Q: How does a binder grip a sheet of strands where greasy isoleucines and valines lie among glycines, with charged side chains close by?

A: It has to cover the nonpolar surface while accommodating the polar groups around it. That is the problem at this site on a phosphatidylinositol kinase from Clostridium. Every structure and binding effect here is a model's prediction, with no assay behind it.

Q: The target, possibly a single domain of the protein, is: MTNNHIEDKEHTHKNEPHIHGGKYIGEKKDGKAHGEGTYLYKDGSKYVGQWKDDKMHGQGVHTWACGEKYIGQWENDDKHGYGIYTWPDGESYVGQWKNGIKYGDGIYTFSNGEKYIGEWKDDKIHGEGIYICEDGEKYIGTWEDDEAVSYKKI

The starting minibinder, 91 residues long, is: MRRKFSAGYSVPRRVPLILIEAIENITGVTVTIESTDDEDILVELLKKINDLIKEFEGNPHIKEFLEAVKETALRFLNEDMRKKLEELLKQ

Here is the predicted structure of the unmutated complex.
Amino acid sequence: MTNNHIEDKEHTHKNEPHIHGGKYIGEKKDGKAHGEGTYLYKDGSKYVGQWKDDKMHGQGVHTWACGEKYIGQWENDDKHGYGIYTWPDGESYVGQWKNGIKYGDGIYTFSNGEKYIGEWKDDKIHGEGIYICEDGEKYIGTWEDDEAVSYKKI
Amino acid sequence: MRRKFSAGYSVPRRVPLILIEAIENITGVTVTIESTDDEDILVELLKKINDLIKEFEGNPHIKEFLEAVKETALRFLNEDMRKKLEELLKQ
């Protein structure tokens, strides 16, 4: 590790399924999306999964037109609980989500094959973790806001 | 399963720990690993993920999640672990 700053992707797409003229196909309750359903966005994005009162909820898969994808749990239109987010360039995050934000424990794989296994806060690497460099060298340490604070080679 | 990432776990155990937590929360199925060798733990987990993918064939959302977890886990295999996995899948 030659640089103490990690350049993970800072934010993911927000999802607003009831806005701007998309199409819902699925189960309804009291005129609202509820149960299993698919929402087709005008831009080619799509959500397939569970709904509660017009909000994505439970288990679902969202695919954005740009090629980004989320597979996992949802609550109130936000990524929540456990889920996997993938980017078209091969980056990925597997871990915990709260209010659409990466938090808790997660595994991040960079497009160059480097990896971070550890804690997250506010969409940033924060807490204890392990960084695996492109050449396979591994560092265990403490991170704050994507910056290594202390670490040692292992 | 506990979520204490920093609670004295070795480097090779953190990946299976995180993946098992994700699997159990998504599927509701308890994942028990009997292996104690660090390399064997991830190999055994991958075999169990393959079994779960078959079990959830009728649930596309969960199946797709499990396949993506499998892809993540495969990125941590070395050649010896790949050979061990191949032997297990033949059984």

All swaps are in the binder. What does F5L/K90G do?

A: It is computed to be neutral, so the start remains the running best. In a binder loop, F5 rests on target I117 and G118, whereas leucine lies against target D105. Binder position 90, in helix 4, has no lasting contact with either side chain.

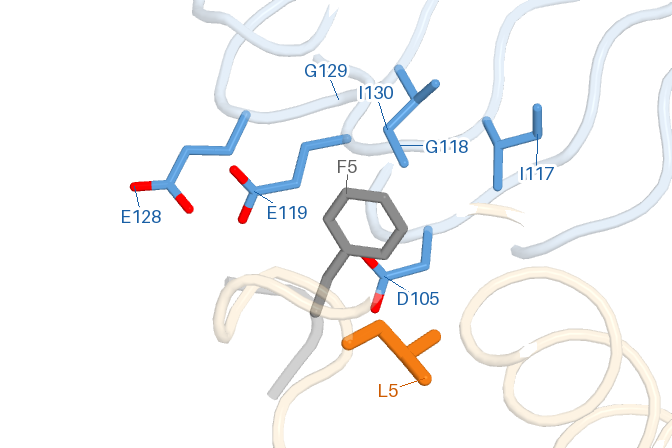
F5L is shown near target D105, I117 and G118, with the old side chain gray, the new one orange and target residues blue. Here and below, any dashes link polar atoms that lie close in one sampled model; the discussion ignores those that don't recur across predictions.

Q: What about E64F, in helix 3?

A: This swap is predicted to destabilize the complex. Binder E64 lies against target V61 and I71 and forms a salt bridge with target K69. Phenylalanine only grazes the valine and isoleucine, so it seems to give up a charge pair for little nonpolar contact.

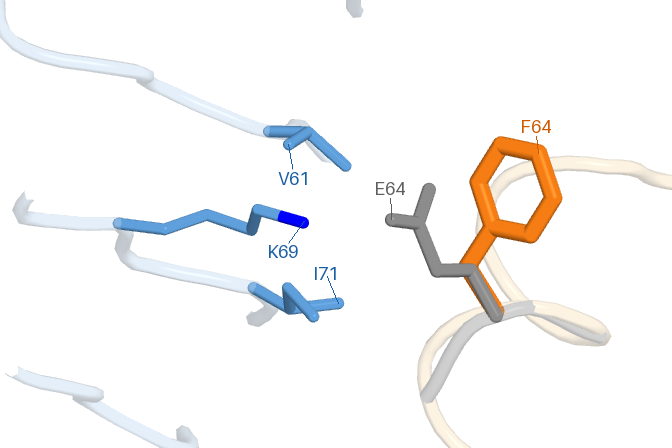
E64F is shown with target V61, K69 and I71.

Q: And T72V/R75S, further along that helix?

A: The pair is computed to be favorable and becomes the running best. Valine keeps threonine's contact with target V94 but replaces a hydroxyl with a methyl, plausibly suiting that nonpolar neighbor. Serine gives up arginine's contact with target T109 and just brushes target K115. Elsewhere, binder L19 reaches target V94, binder F65 reaches target G83, and binder I26 gains a backbone hydrogen bond to target Q59. Neither swap can be credited alone.

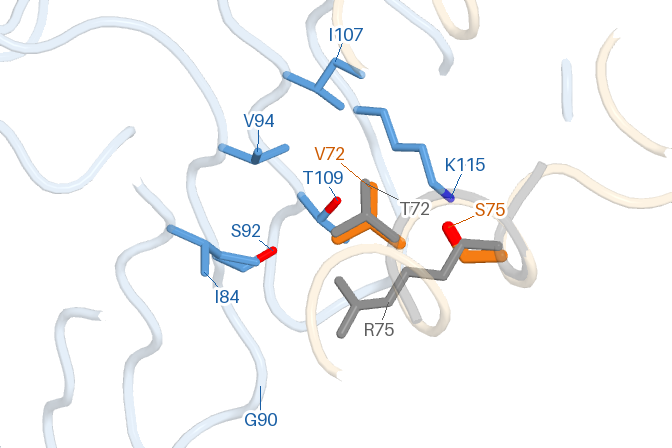
T72V/R75S is shown near target V94, T109 and K115.

Q: With those carried forward, how does E21N fare in helix 1?

A: It is predicted to stabilize the complex and is kept. The glutamate hydrogen-bonds to target Y82 but sits near the like charge of target D105. Asparagine still touches the tyrosine and is uncharged, which may ease repulsion in this design. The binder loop also rearranges: P12 settles on target I130 and I132, and S10 gains a backbone hydrogen bond to target K138, while binder V11 loses contacts.

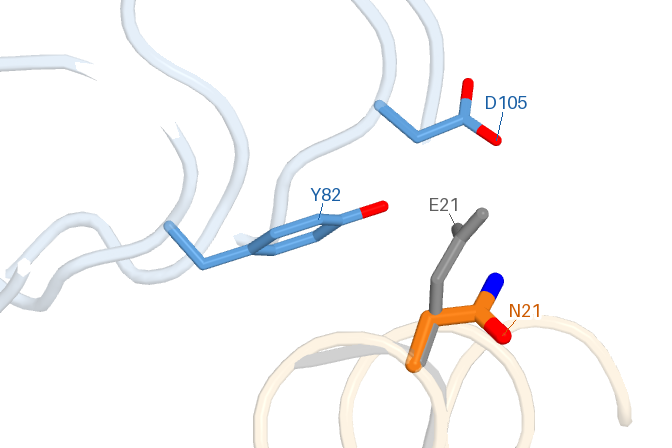
E21N is shown with target Y82 and D105.

Q: What comes of P12K/L19F/I26S/H61F?

A: That design is computed to be strongly unfavorable. Binder P12 touches target I130 and I132, L19 touches target V94 and I107, and I26 sits by target Q59, G72, Q73 and Y82. None of their replacements holds a steady contact, and the binder shifts. Its F61 does cover target Q59 through V61, I71 and G72, but that swap's own effect cannot be separated.

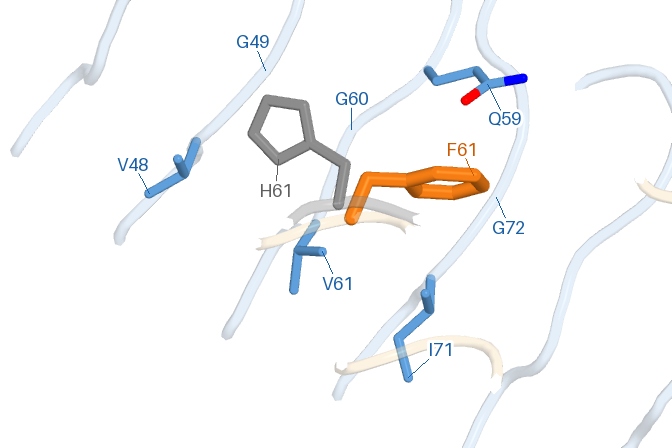
H61F is shown near target Q59, G60, V61 and I71.

Q: How about R14A/N21Q/E64D/F65H?

A: Together they are predicted to destabilize the complex greatly. In helix 1, alanine loses R14's salt bridge to target D105 and its hydrogen bond to the target E128 backbone, while Q21 stays on target Y82. The shorter D64 no longer pairs with target K69. Binder F65 covers target I71, G83 and I84, but the more polar histidine keeps only I71, adding a hydrogen bond to its backbone. The binder shifts, and any of these losses could contribute.

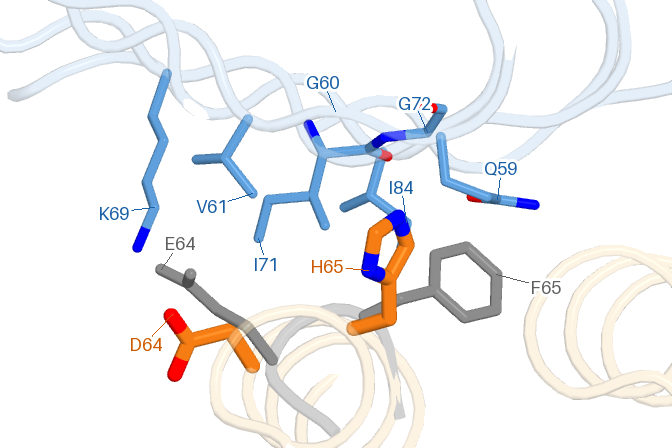
E64D/F65H is shown near target K69, I71 and I84.

Q: What happens with G8N/Y9G/L19I/H61M?

A: This design is computed to be favorable, and all its swaps enter the running best. In helix 3, H61 hydrogen-bonds to target E36 and touches target V48, G49 and Q59. Methionine instead lies across target Q59, G60, V61 and I71, a patch that plausibly suits a flexible nonpolar chain. In the loop, N8 adds a backbone hydrogen bond to target K138, while G9 drops tyrosine's faint contact there. Binder I19 keeps target I107 but leaves V94. The gain belongs to the set.

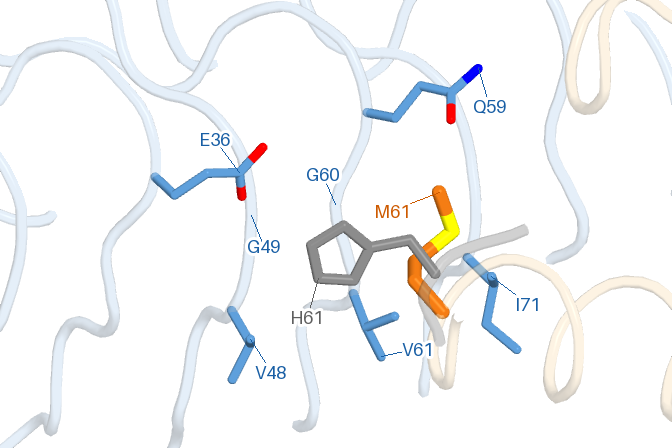
H61M is shown near target E36, Q59, V61 and I71.

Q: What does E64Q do on that background?

A: It is predicted to destabilize the complex severely. Glutamine is close to glutamate in size but uncharged. The salt bridge to target K69 and the contact with target I71 disappear, and the binder adopts a different pose with Q64 against target I84. This suggests that the charge helps set the binder's position.

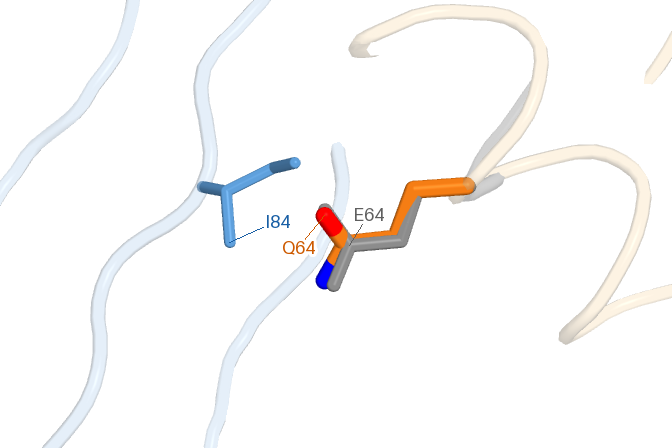
E64Q is shown with target I84, the old binder laid onto the new pose.

Q: And I26Q, in helix 1?

A: The swap is computed to be unfavorable. Glutamine keeps the backbone hydrogen bond to target Q59 and the contact with target G72, but leans on Q59 in place of target Q73. Binder M61 loses target I71, although binder A7 gains a backbone hydrogen bond to target K138. A nonpolar residue here may seat the neighboring helix better.

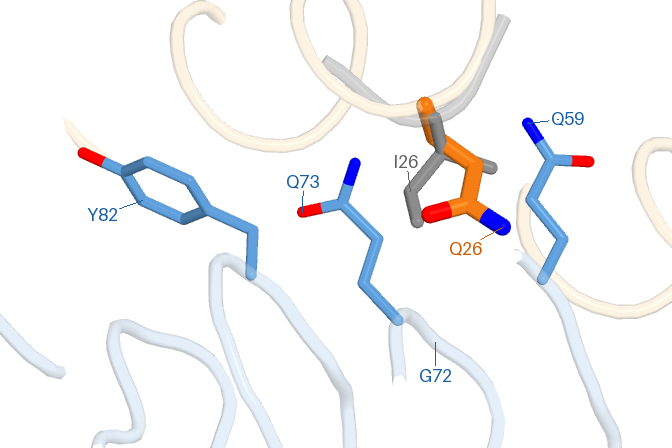
I26Q is shown with target Q59, G72, Q73 and Y82.

Q: What if N21E restores the glutamate?

A: It is predicted to leave stability about unchanged, so N21 stays. Both side chains rest on target Y82. The earlier advantage of asparagine therefore seems to depend on the surrounding design, and charge repulsion is no general rule at this position.

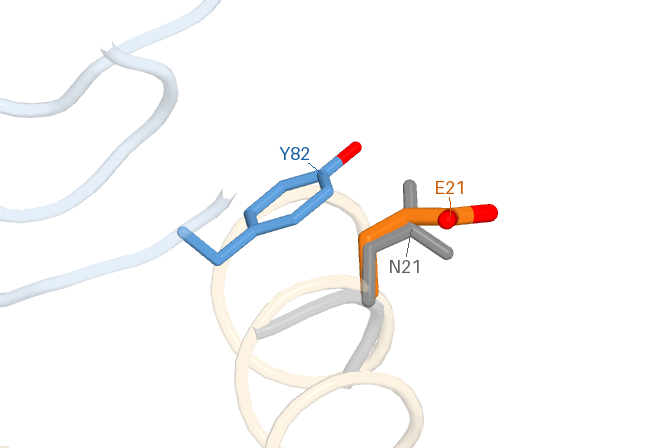
N21E is shown with target Y82.

Q: How does N25L do, a helical turn away?

A: It is predicted to destabilize the complex. Leucine keeps asparagine's contact with target Y82 but loses the backbone hydrogen bond to target Q73. That loss may be the cost, with the extra nonpolar surface finding no new partner.

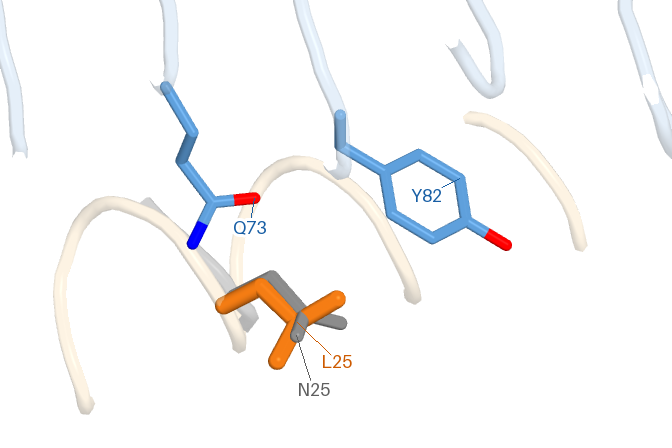
N25L is shown with target Q73 and Y82.

Q: What about N8G, back in the loop?

A: This reversal is computed to be neutral, and N8 stays. Glycine only skims target K138, and binder positions 8 and 10 both lose their backbone hydrogen bonds to it. Those bonds apparently add little, perhaps because water can replace them.

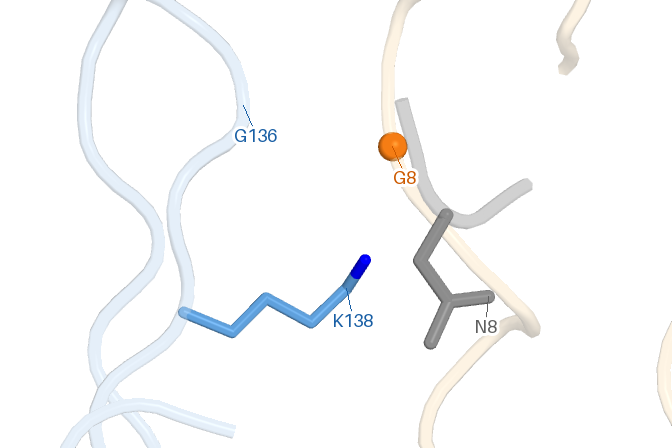
N8G is shown with target G136 and K138.

Q: What is the outcome of I18H/F76I?

A: The pair is computed to be highly unfavorable. In helix 1, I18 spans target D105, G106 and I107, and histidine loses the glycine. In helix 3, F76 reaches target I107, K115, I117 and I132, whereas the smaller isoleucine retains only K115. Binder V15 also leaves target I107. Uncovering the target's isoleucine cluster is a likely cause, though neither swap is isolated.

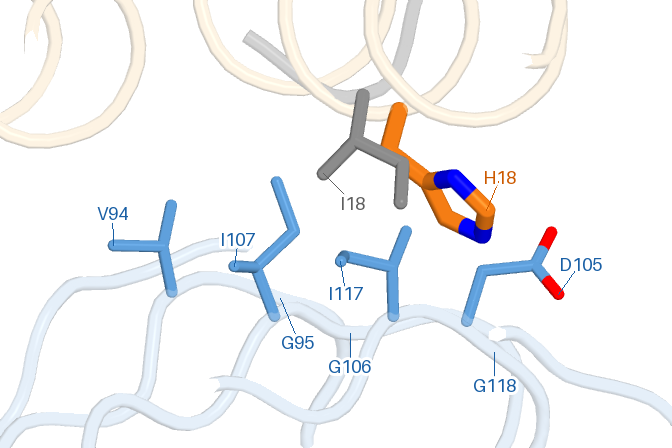
I18H is shown near target D105, G106 and I107.

Q: And I18F/E64L?

A: These swaps are predicted to destabilize the complex greatly. Binder F18 keeps target D105 but trades G106 and I107 for I117 and G118. Binder L64 cannot form the salt bridge with target K69 and moves to target I84. The pose slips, and binder P12 leaves target I130 and I132. Since other swaps at 64 are costly alone, the share due to F18 is unclear.

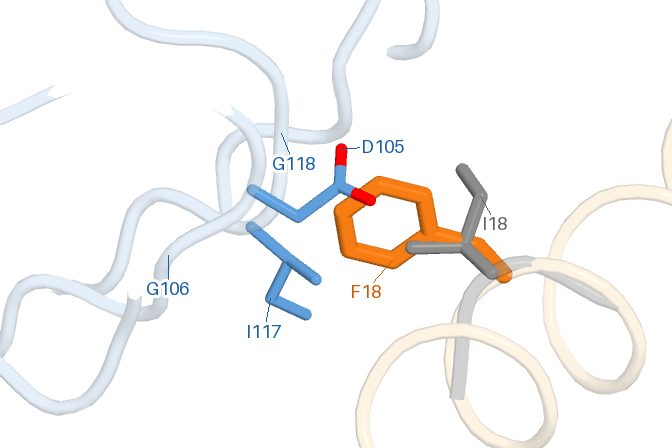
I18F is shown with target D105, G106, I117 and G118, the old binder laid onto the new pose.

Q: How does S10T/V15I/N25K/I26L compare?

A: It is computed to be neutral, leaving the running best in place. Binder I15 touches target I107 and I117 just as valine does, and L26 keeps isoleucine's partners while adding target Y82. Binder T10 loses the backbone hydrogen bond to target K138, and K25 loses the one to target Q73. That bond to Q73 is thus either dispensable or offset here, so it may not fully explain N25L.

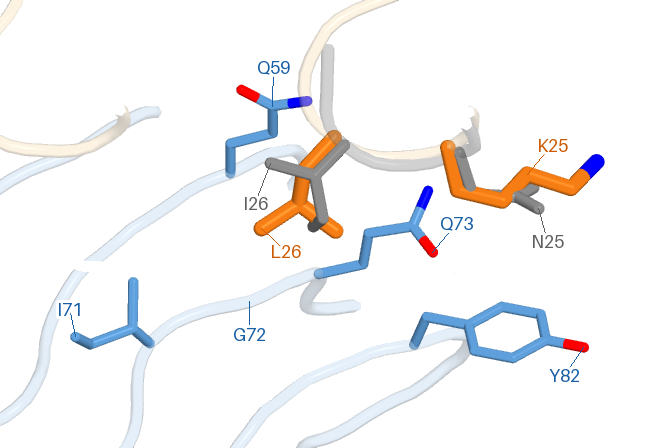
N25K/I26L is shown near target Q59, G72, Q73 and Y82.

Q: What does N21E/M61Q/V69I/S75R give?

A: This design is computed to be unfavorable. Of methionine's patch, Q61 keeps only target V61. Binder E21 hydrogen-bonds to target Y82, I69 sits more fully on target I84 and V94, and R75 exchanges target K115 for T109 and the G90 backbone. Meanwhile binder I26 loses its bond to target Q59, and binder A68 leaves target I84. The new contacts apparently do not repay the losses.

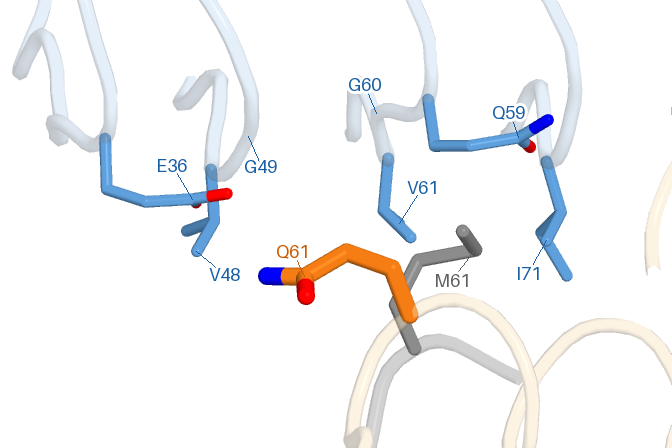
M61Q is shown near target Q59, G60, V61 and I71.

Q: What about V15Y/M61Q/E64W/V72F?

A: The combination is predicted to destabilize the complex severely. Binder Y15 keeps target I107 and I117, and F72 touches target I107 as well as V94. However, Q61 only brushes target E36, V48 and G49, and W64 rests on target V61 with no salt bridge. The losses at binder positions 61 and 64 are plausible causes, though the added bulk may also matter.

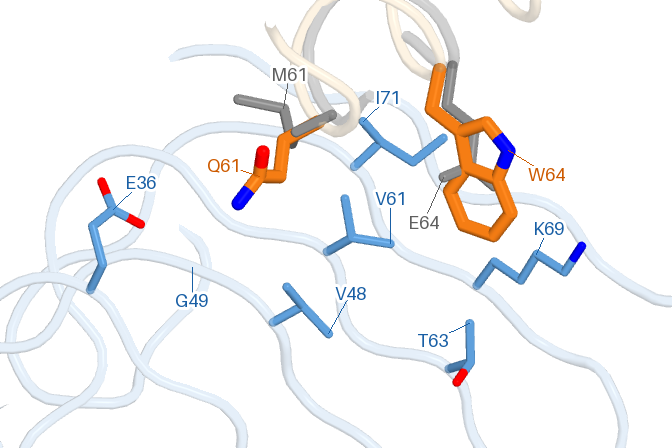
M61Q/E64W is shown near target E36, V61, K69 and I71.

Q: And A22M, in helix 1?

A: It is computed to be strongly unfavorable. Alanine sits against target Y82, and methionine extends to target G83 and V94 as well. Yet the binder shifts: I19 loses target I107, M61 loses target V61, and S75 loses its backbone hydrogen bond to target K115. The longer side chain seems to act as a wedge where the helix needs to lie close.

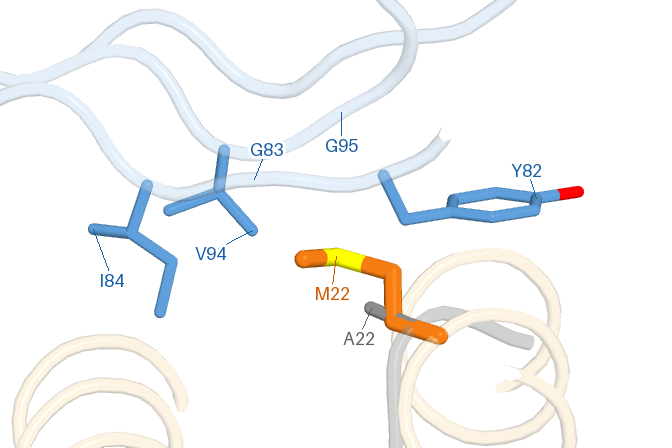
A22M is shown near target Y82, G83 and V94.

Q: Which design comes out best overall?

A: The one carrying G8N/Y9G/L19I/E21N/H61M/T72V/R75S. Relative to the start, these swaps are predicted to stabilize the complex greatly, and the interface is modelled with confidence.

Its sequence is: MRRKFSANGSVPRRVPLIIINAIENITGVTVTIESTDDEDILVELLKKINDLIKEFEGNPMIKEFLEAVKEVALSFLNEDMRKKLEELLKQ

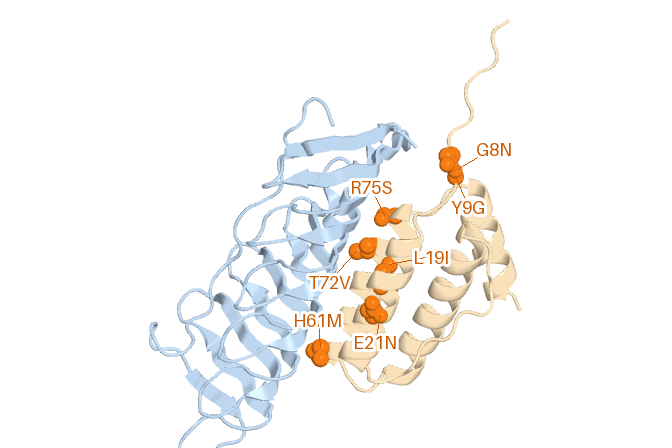
The final complex is shown with the target pale blue, the binder pale orange and side chains that differ from the start as orange spheres.

Q: What does this target want from a binder?

A: The predictions favor two helices laying nonpolar side chains across the strands. Binder V15, I18, I19 and F76 cover the region around target I107 and I117, while binder M61, F65, A68 and V72 follow target V61, I71, I84 and V94. Support for these individual choices comes mostly from contacts and combined swaps. The same holds for binder R14, which pairs with target D105.

Single swaps give firmer guidance. They favor glutamate at binder position 64, facing target K69, and a small residue at 22, against target Y82. They also favor isoleucine over glutamine at 26 and asparagine over leucine at 25. Binder positions 5 and 8 look tolerant, and the preference at 21 depends on context.

The predictions argue against removing the charge at 64 or adding bulk at 22. Less certainly, they disfavor shrinking F76 or putting polar side chains at 18, 61 and 65, where the binder covers largely nonpolar surface.